# Substitutions in a minibinder against an archaeal HIT family protein

Target sequence: MADCIFCKIIKEEIPCAKVYENDEVLAFLDISPVNKGHVLVLPKKHFENIENLPDEILCEIARTIKKLSKAALKAVGADSFNLGLNNGKNAGQLVQHVHFHIMPRFENDGYKLWIGKKYTEGEMEKIAKSIKKNL

Starting binder sequence: GKLSDKEKVEIMEKIAERYLGKNAQLRSLLRQLIEKGRKKYKAFKKSKNSTEEKTRKLVRKYLSNLYDYVNYYLESQSEEKREKFKKEYEKVMQ

This is the structural model for those sequences.
Amino acid sequence: MADCIFCKIIKEEIPCAKVYENDEVLAFLDISPVNKGHVLVLPKKHFENIENLPDEILCEIARTIKKLSKAALKAVGADSFNLGLNNGKNAGQLVQHVHFHIMPRFENDGYKLWIGKKYTEGEMEKIAKSIKKNL
Amino acid sequence: GKLSDKEKVEIMEKIAERYLGKNAQLRSLLRQLIEKGRKKYKAFKKSKNSTEEKTRKLVRKYLSNLYDYVNYYLESQSEEKREKFKKEYEKVMQ
Repeated sequence: MADCIFCKIIKEEIPCAKVYENDEVLAFLDISPVNKGHVLVLPKKHFENIENLPDEILCEIARTIKKLSKAALKAVGADSFNLGLNNGKNAGQLVQHVHFHIMPRFENDGYKLWIGKKYTEGEMEKIAKSIKKNL
Repeated sequence: GKLSDKEKVEIMEKIAERYLGKNAQLRSLLRQLIEKGRKKYKAFKKSKNSTEEKTRKLVRKYLSNLYDYVNYYLESQSEEKREKFKKEYEKVMQ
């Protein structure tokens, strides 16, 4: 399919620090981790974004994340993690092969959560209605 | 002149090592990539299907993998370094 870096890693053309593999899913350590134990979980077949993932593969990824998050936290002595997906260019997706992040968190690790914004008058209800219509 | 395939490989391997700096784990993974490429090249040259054109394609695939590995790292580190690396790669490959 596409000649992306993750496809090359899946084909073992480029090495990785693999932590889990089955017929549908590969997981390996991020080479520029947020914190130690930062794991990437991705489908072996090339899909660019979450909307392209077949439901059964998405479910297998979710099961894998549940299992791997526990193992990663234990391995690095963390009790917390963020699960992340950068879906699309504006969300910071750098590799166009869908991948989920397990990011262990530590007290005083230097990262901050998103700062929330406020809706204008009537905006929240209007957007909620629009979301329901587009399901 | 233009660089031979051997010269391209040697130059790009040195450039890749420079851009990974002192990151021992990434340099170790880079050496695994290099060693795998050398084994594949040797096996290919011993095969009955080895031709000059197929050899050139094999070398270009290897150089592409080397580029992708380093570029992937640099995308998360420094856009300035990533752009410099890309330009160096393009000069070697022209």

All structures and outcomes here were computed, so any statement about binding is a prediction from a modelled interface, not a measurement.

## Helices 2 and 3 and the adjoining loop

The first variant of the binder was Q32->F + N65->H + D68->Y. In helix 2, Q32 lay against target P15. In helix 3, N65 hydrogen-bonded to target K8 and touched target I14, while D68 formed a salt bridge with that same lysine. The combination was predicted to be severely damaging, and no reliable binding arrangement emerged. Replacing polar partners of the lysine with rings may have contributed, but the substitutions were not tested separately.

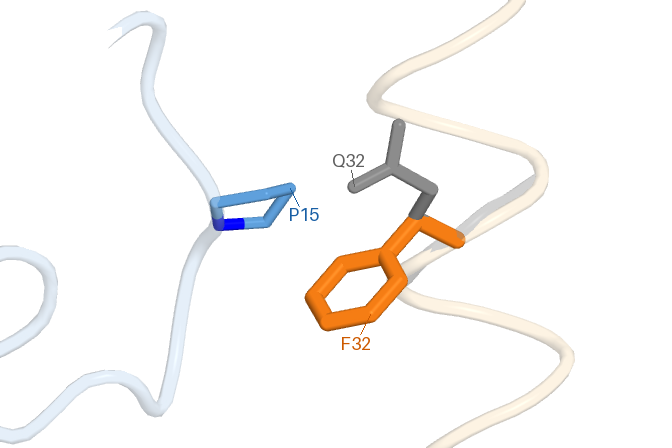
Q32->F near target P15, with the variant overlaid on the earlier pose; the old side chain is gray, the new one orange and target residues blue. Dashes in these pictures mark polar contacts in a single prediction; the description keeps to bonds found in a majority of the models.

S76->R replaced a serine in the loop after helix 3 that hydrogen-bonded to target S32. It was predicted to be tolerated, and the starting design remained the parent. The arginine lay against target S32, hydrogen-bonded to its backbone and formed a salt bridge with target D30. The cost of immobilizing and desolvating a long charged side chain may have offset these gains.

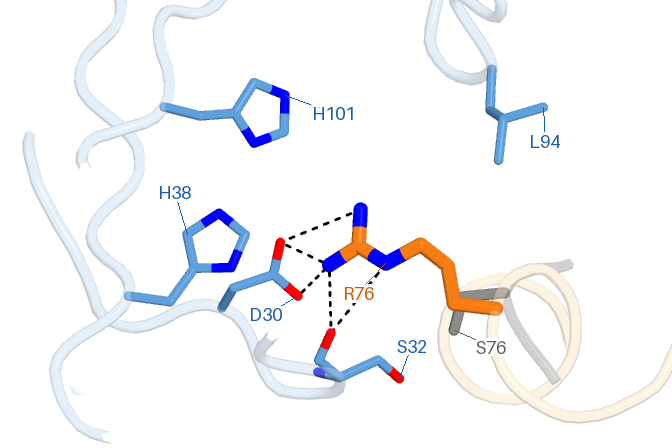
S76->R with target D30, S32, H38, L94 and H101.

L33->N + K61->Y changed a helix 2 leucine resting on target P15 and a helix 3 lysine that paired with target D3 and E13, close to the like charge of target K8. This variant came out behind in the prediction, and its placement on the target was uncertain. The loss of either a nonpolar contact or the salt bridges could have been responsible.

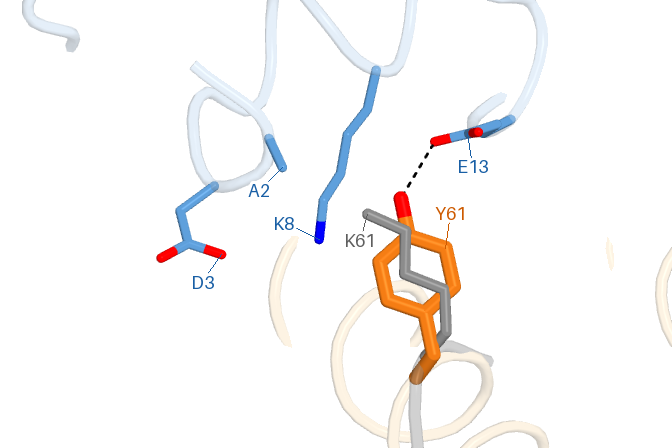
K61->Y with target A2, D3, K8 and E13.

Q77->K altered another loop residue that hydrogen-bonded to target S32. The prediction was essentially level, and the parent was kept. The lysine only grazed the serine, suggesting that the original hydrogen bond contributed little.

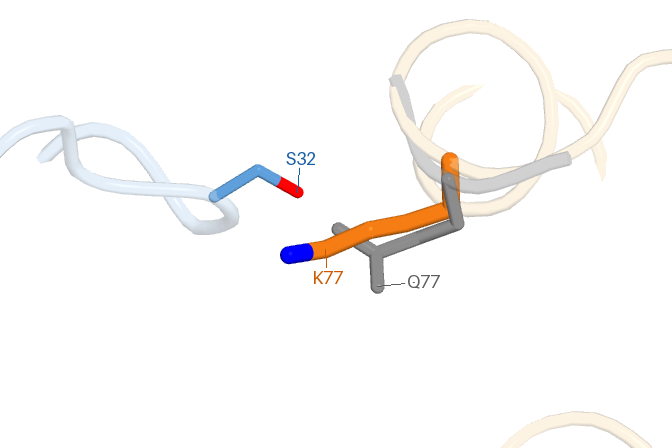
Q77->K beside target S32.

## Helix 4 and the area around target I31

R82->A shortened a helix 4 residue that had no consistent contact with the target. The substitution was predicted to be tolerated but was not carried forward. The alanine made no lasting contact either, as might be expected away from the interface.

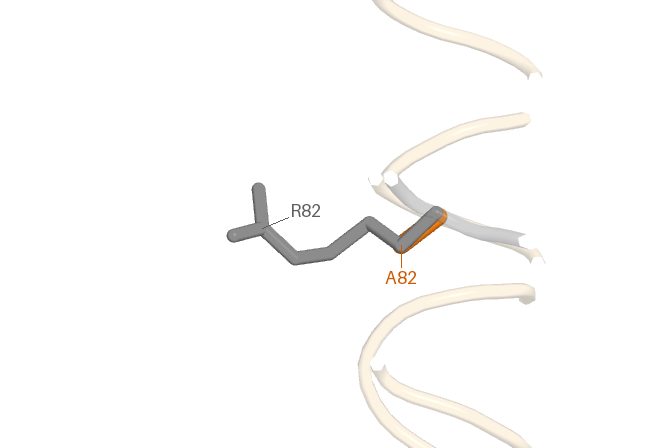
R82->A, with no target residue close enough to be drawn.

Y72->D replaced the helix 3 tyrosine that nestled against target I5, F6, I31 and V95. It came out far behind in the prediction, with no dependable model of the complex. A short, charged aspartate probably could neither cover this hydrophobic patch nor be buried in it favorably.

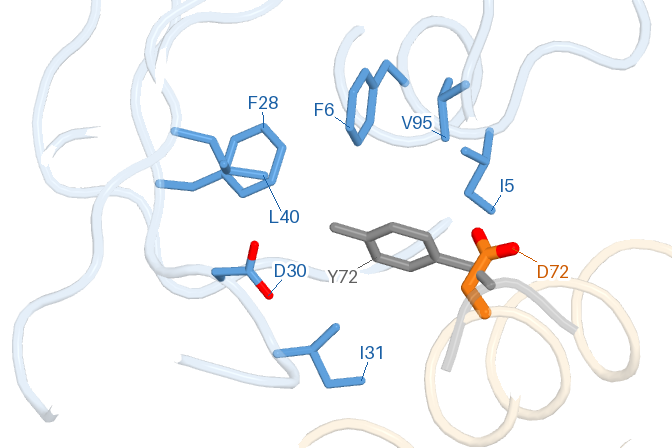
Y72->D with target I5, F6, F28, D30, I31, L40 and V95.

S76->D put an acid in place of the loop serine that hydrogen-bonded to target S32. The change was predicted to be damaging. The aspartate merely brushed target S32 and L94, and elsewhere binder K61 no longer sat close to target K8. Since arginine had been tolerated here, repulsion from target D30 was a plausible cause.

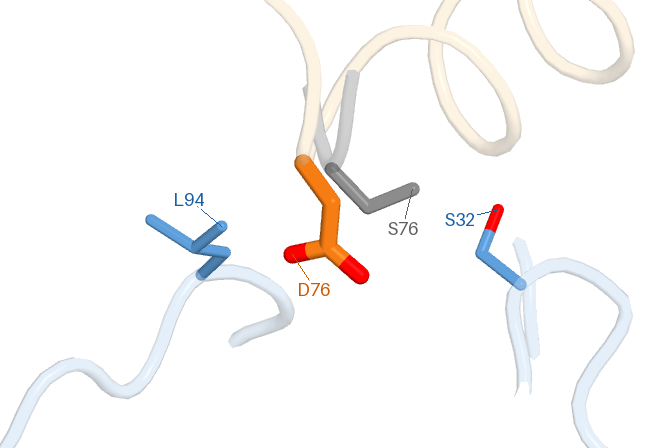
S76->D with target S32 and L94.

D68->Q + Y69->K + Y72->T changed the helix 3 residues that formed the salt bridge to target K8, leaned on target I14 and covered the patch around target F6, respectively. The variant fell far behind in the prediction and could not be placed with confidence. Removing aromatic surface and a charge pair together probably left too little to anchor the helix, though the share of each substitution was unknown.

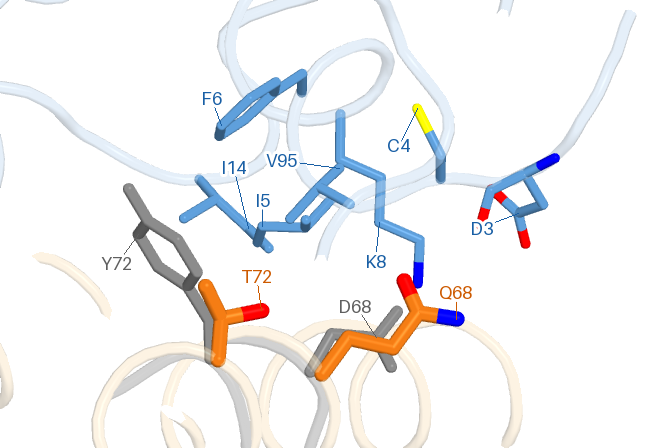
Y72->T and D68->Q overlaid on the earlier pose, with target D3, C4, I5, F6, K8, I14 and V95.

L26->A trimmed a helix 2 leucine that touched target I31. It was predicted to be advantageous, and this variant became the parent. The alanine still reached target I31, and binder L29 gained a contact with target C16. The smaller side chain may have allowed helix 2 to settle more closely against the target.

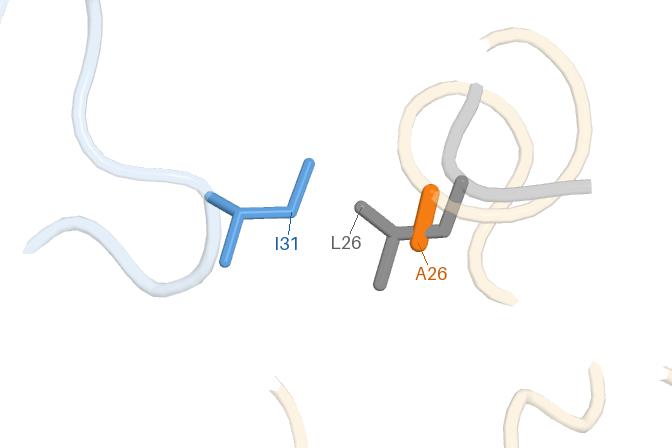
L26->A beside target I31.

## Contacts near target S32, L94, F6 and P15

S76->L exchanged the loop serine, with its hydrogen bond to target S32, for a nonpolar residue. The prediction showed no appreciable change, so the parent stayed. The leucine rested against target S32 without a hydrogen bond, which suggested that simple packing could stand in for it.

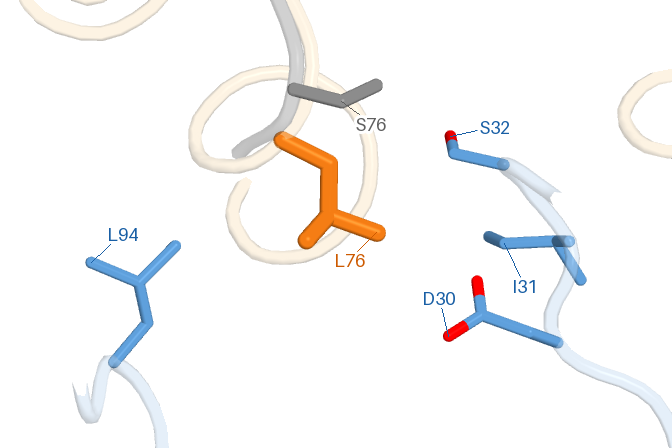
S76->L with target D30, I31, S32 and L94.

K36->I + E75->L replaced a helix 2 lysine that hydrogen-bonded to the backbone of target E12 and a helix 3 glutamate that lay against target L94. The pair came out ahead in the prediction, and both were carried forward. I36 now touched target P15, while L75 kept the contact with target L94. Each put a nonpolar side chain against a nonpolar partner, a likely benefit, although neither was tested alone.

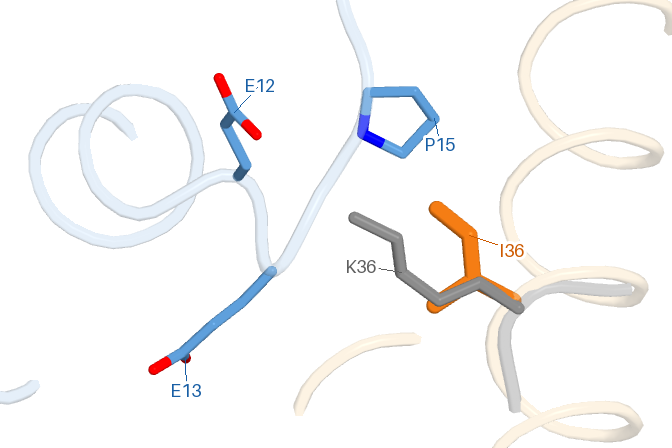
K36->I with target E12, E13 and P15.

Y72->M offered a flexible, nonpolar replacement for the tyrosine on target I5, F6, I31 and V95. It was predicted to be damaging. The methionine touched target I5 and I9 but lost the rest of the patch, and a new backbone hydrogen bond between binder Y73 and target S32 did not compensate. Hydrophobicity alone seemed insufficient, and the broad ring probably mattered.

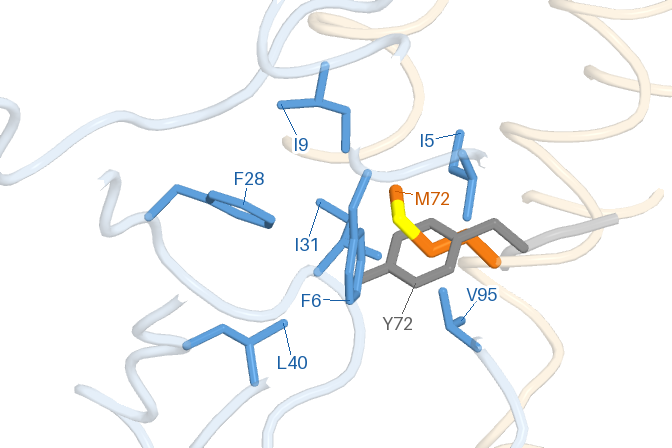
Y72->M with target I5, F6, I9, F28, I31, L40 and V95.

S76->R was tried again on the current parent, where the serine still hydrogen-bonded to target S32. Once more it was predicted to be tolerated and was not retained. The salt bridge to target D30 reappeared, along with the packing and backbone hydrogen bond to target S32. Extra polar contacts at this site apparently brought no net benefit.

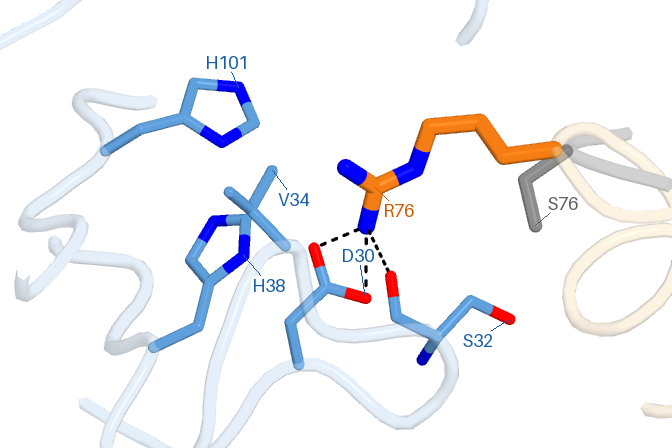
S76->R with target D30, S32, V34, H38 and H101.

## The surface around target I14 and P15

I36->Y enlarged the helix 2 residue that sat against target P15. This variant came out behind the parent in the prediction. The tyrosine lost the proline contact and only skimmed target E12 and E13, perhaps because its ring did not fit where the compact isoleucine had.

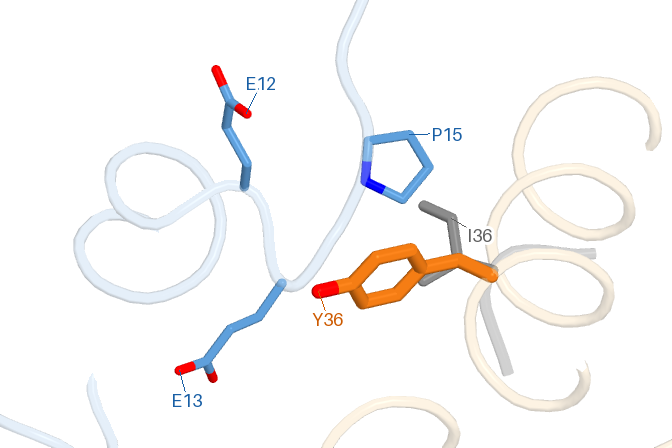
I36->Y with target E12, E13 and P15.

L33->T shortened the helix 2 leucine, which in this parent lay across target I14 and P15. The predicted damage was large. The threonine made only glancing contact with target E13, I14 and P15. It was probably too short and polar to fill the space, and its branching near the backbone may also have suited the helix poorly.

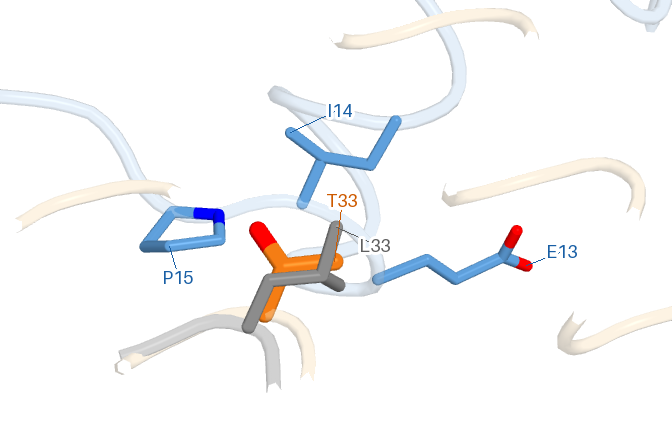
L33->T with target E13, I14 and P15.

Y69->F + Q77->K + E83->K changed a helix 3 tyrosine touching target I14 and I31, the loop glutamine hydrogen-bonded to target S32, and a helix 4 glutamate with no regular target contact. Together they were predicted to be advantageous, giving a new parent. F69 kept both isoleucine contacts, K77 hydrogen-bonded to target S32, and K83 stayed clear of the interface. The contacts therefore did not explain the gain. Removing a hydroxyl from nonpolar surroundings or adding positive charge may have helped, although Q77->K alone had made no difference in the starting design.

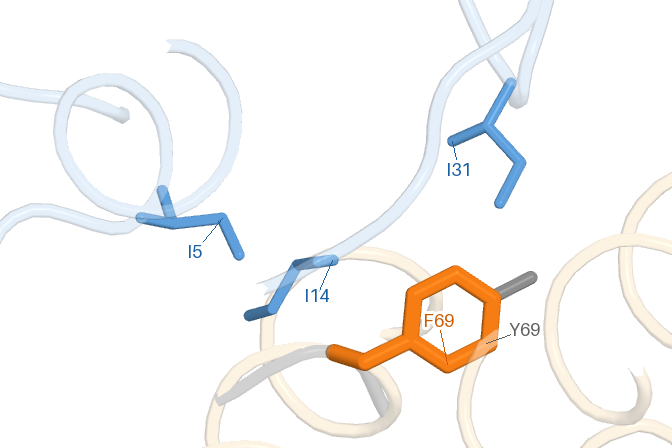
Y69->F with target I5, I14 and I31.

L33->T + D68->S altered the leucine on target I14 and P15 and the aspartate paired with target K8. The variant was predicted to be damaging. T33 again scarcely reached the target, and binder A26 lost its contact with target I31. S68 touched and hydrogen-bonded to target K8 in place of the salt bridge, and binder S64 gained a backbone hydrogen bond to that lysine. Poor packing at position 33 was a likely contributor, while the effect of D68->S remained unresolved.

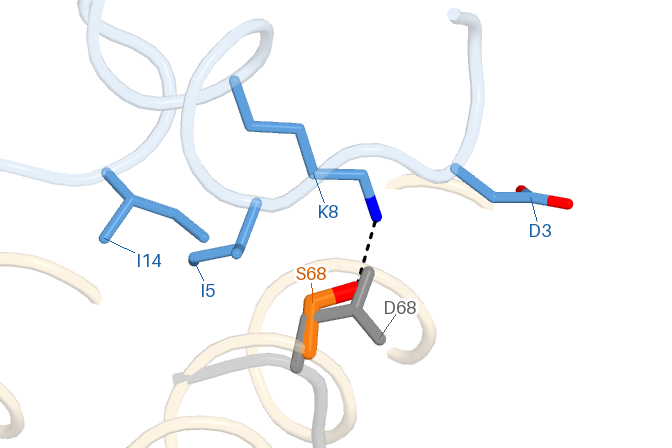
D68->S with target D3, I5, K8 and I14.

L33->Y + L75->W put aromatic rings in place of the leucines touching target I14 and P15 and target L94, respectively. This pair came out far behind in the prediction. Both rings kept those partners, but hydrogen bonds from binder S64 to target K8 and from binder K77 to target S32 disappeared, and binder K61 no longer lay near target K8. The added bulk of one or both rings may have shifted the binder.

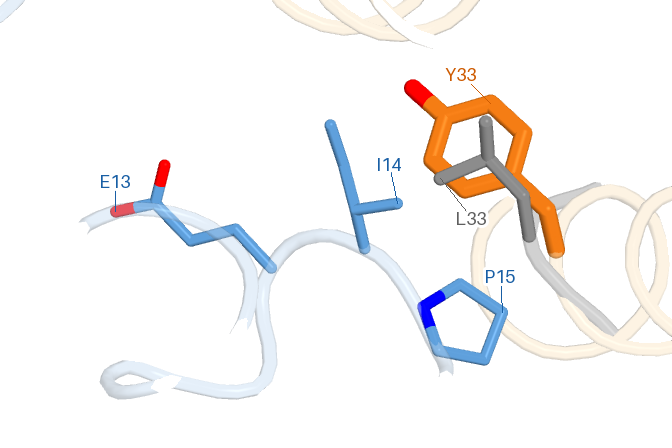
L33->Y with target E13, I14 and P15.

## The final interface

The best design carried L26->A + K36->I + Y69->F + E75->L + Q77->K + E83->K. It came out far ahead of the starting design in the prediction, with a confidently modelled interface.

Final binder sequence: GKLSDKEKVEIMEKIAERYLGKNAQARSLLRQLIEIGRKKYKAFKKSKNSTEEKTRKLVRKYLSNLYDFVNYYLLSKSEEKRKKFKKEYEKVMQ

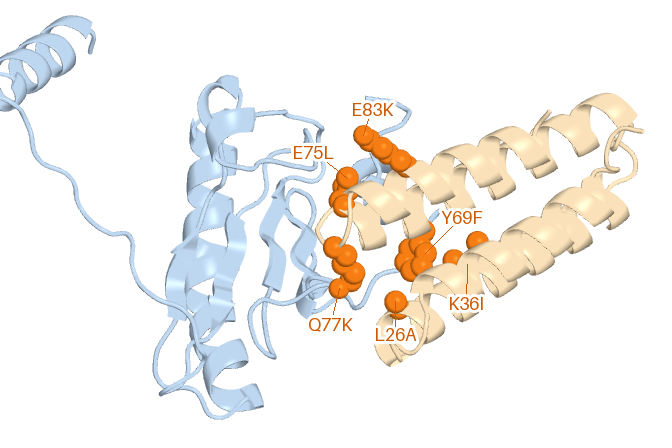
The final complex, with the target in pale blue, the binder in pale orange and side chains that differ from the start as orange spheres.

## What the predictions favor

The predictions favored closely fitted nonpolar contacts, with binder positions 72 and 33 the clearest anchors. Position 72 did best with tyrosine over target I5, F6, I31 and V95, and neither methionine nor aspartate could replace it. Position 33 did best with leucine against target I14 and P15, and every variant that changed it fell behind.

Around these, the favored binder had a small alanine at 26 against target I31, isoleucine rather than tyrosine at 36 against target P15, phenylalanine at 69 against target I14 and I31, and leucine at 75 against target L94. The last three arrived in combinations, so their individual benefits were uncertain. Binder L29, Q32 and Y73 completed this surface.

On the polar side, binder S64, N65 and D68 engaged target K8, and binder K61 paired with target E13. The predictions supported keeping them, although none was changed alone. The binder loop near target S32 was more permissive, accepting serine, arginine or leucine at 76 and glutamine or lysine at 77. The predictions argued against an acid at 76, short polar residues at 33 or 72, and bulky rings replacing the aliphatic side chains that faced target P15.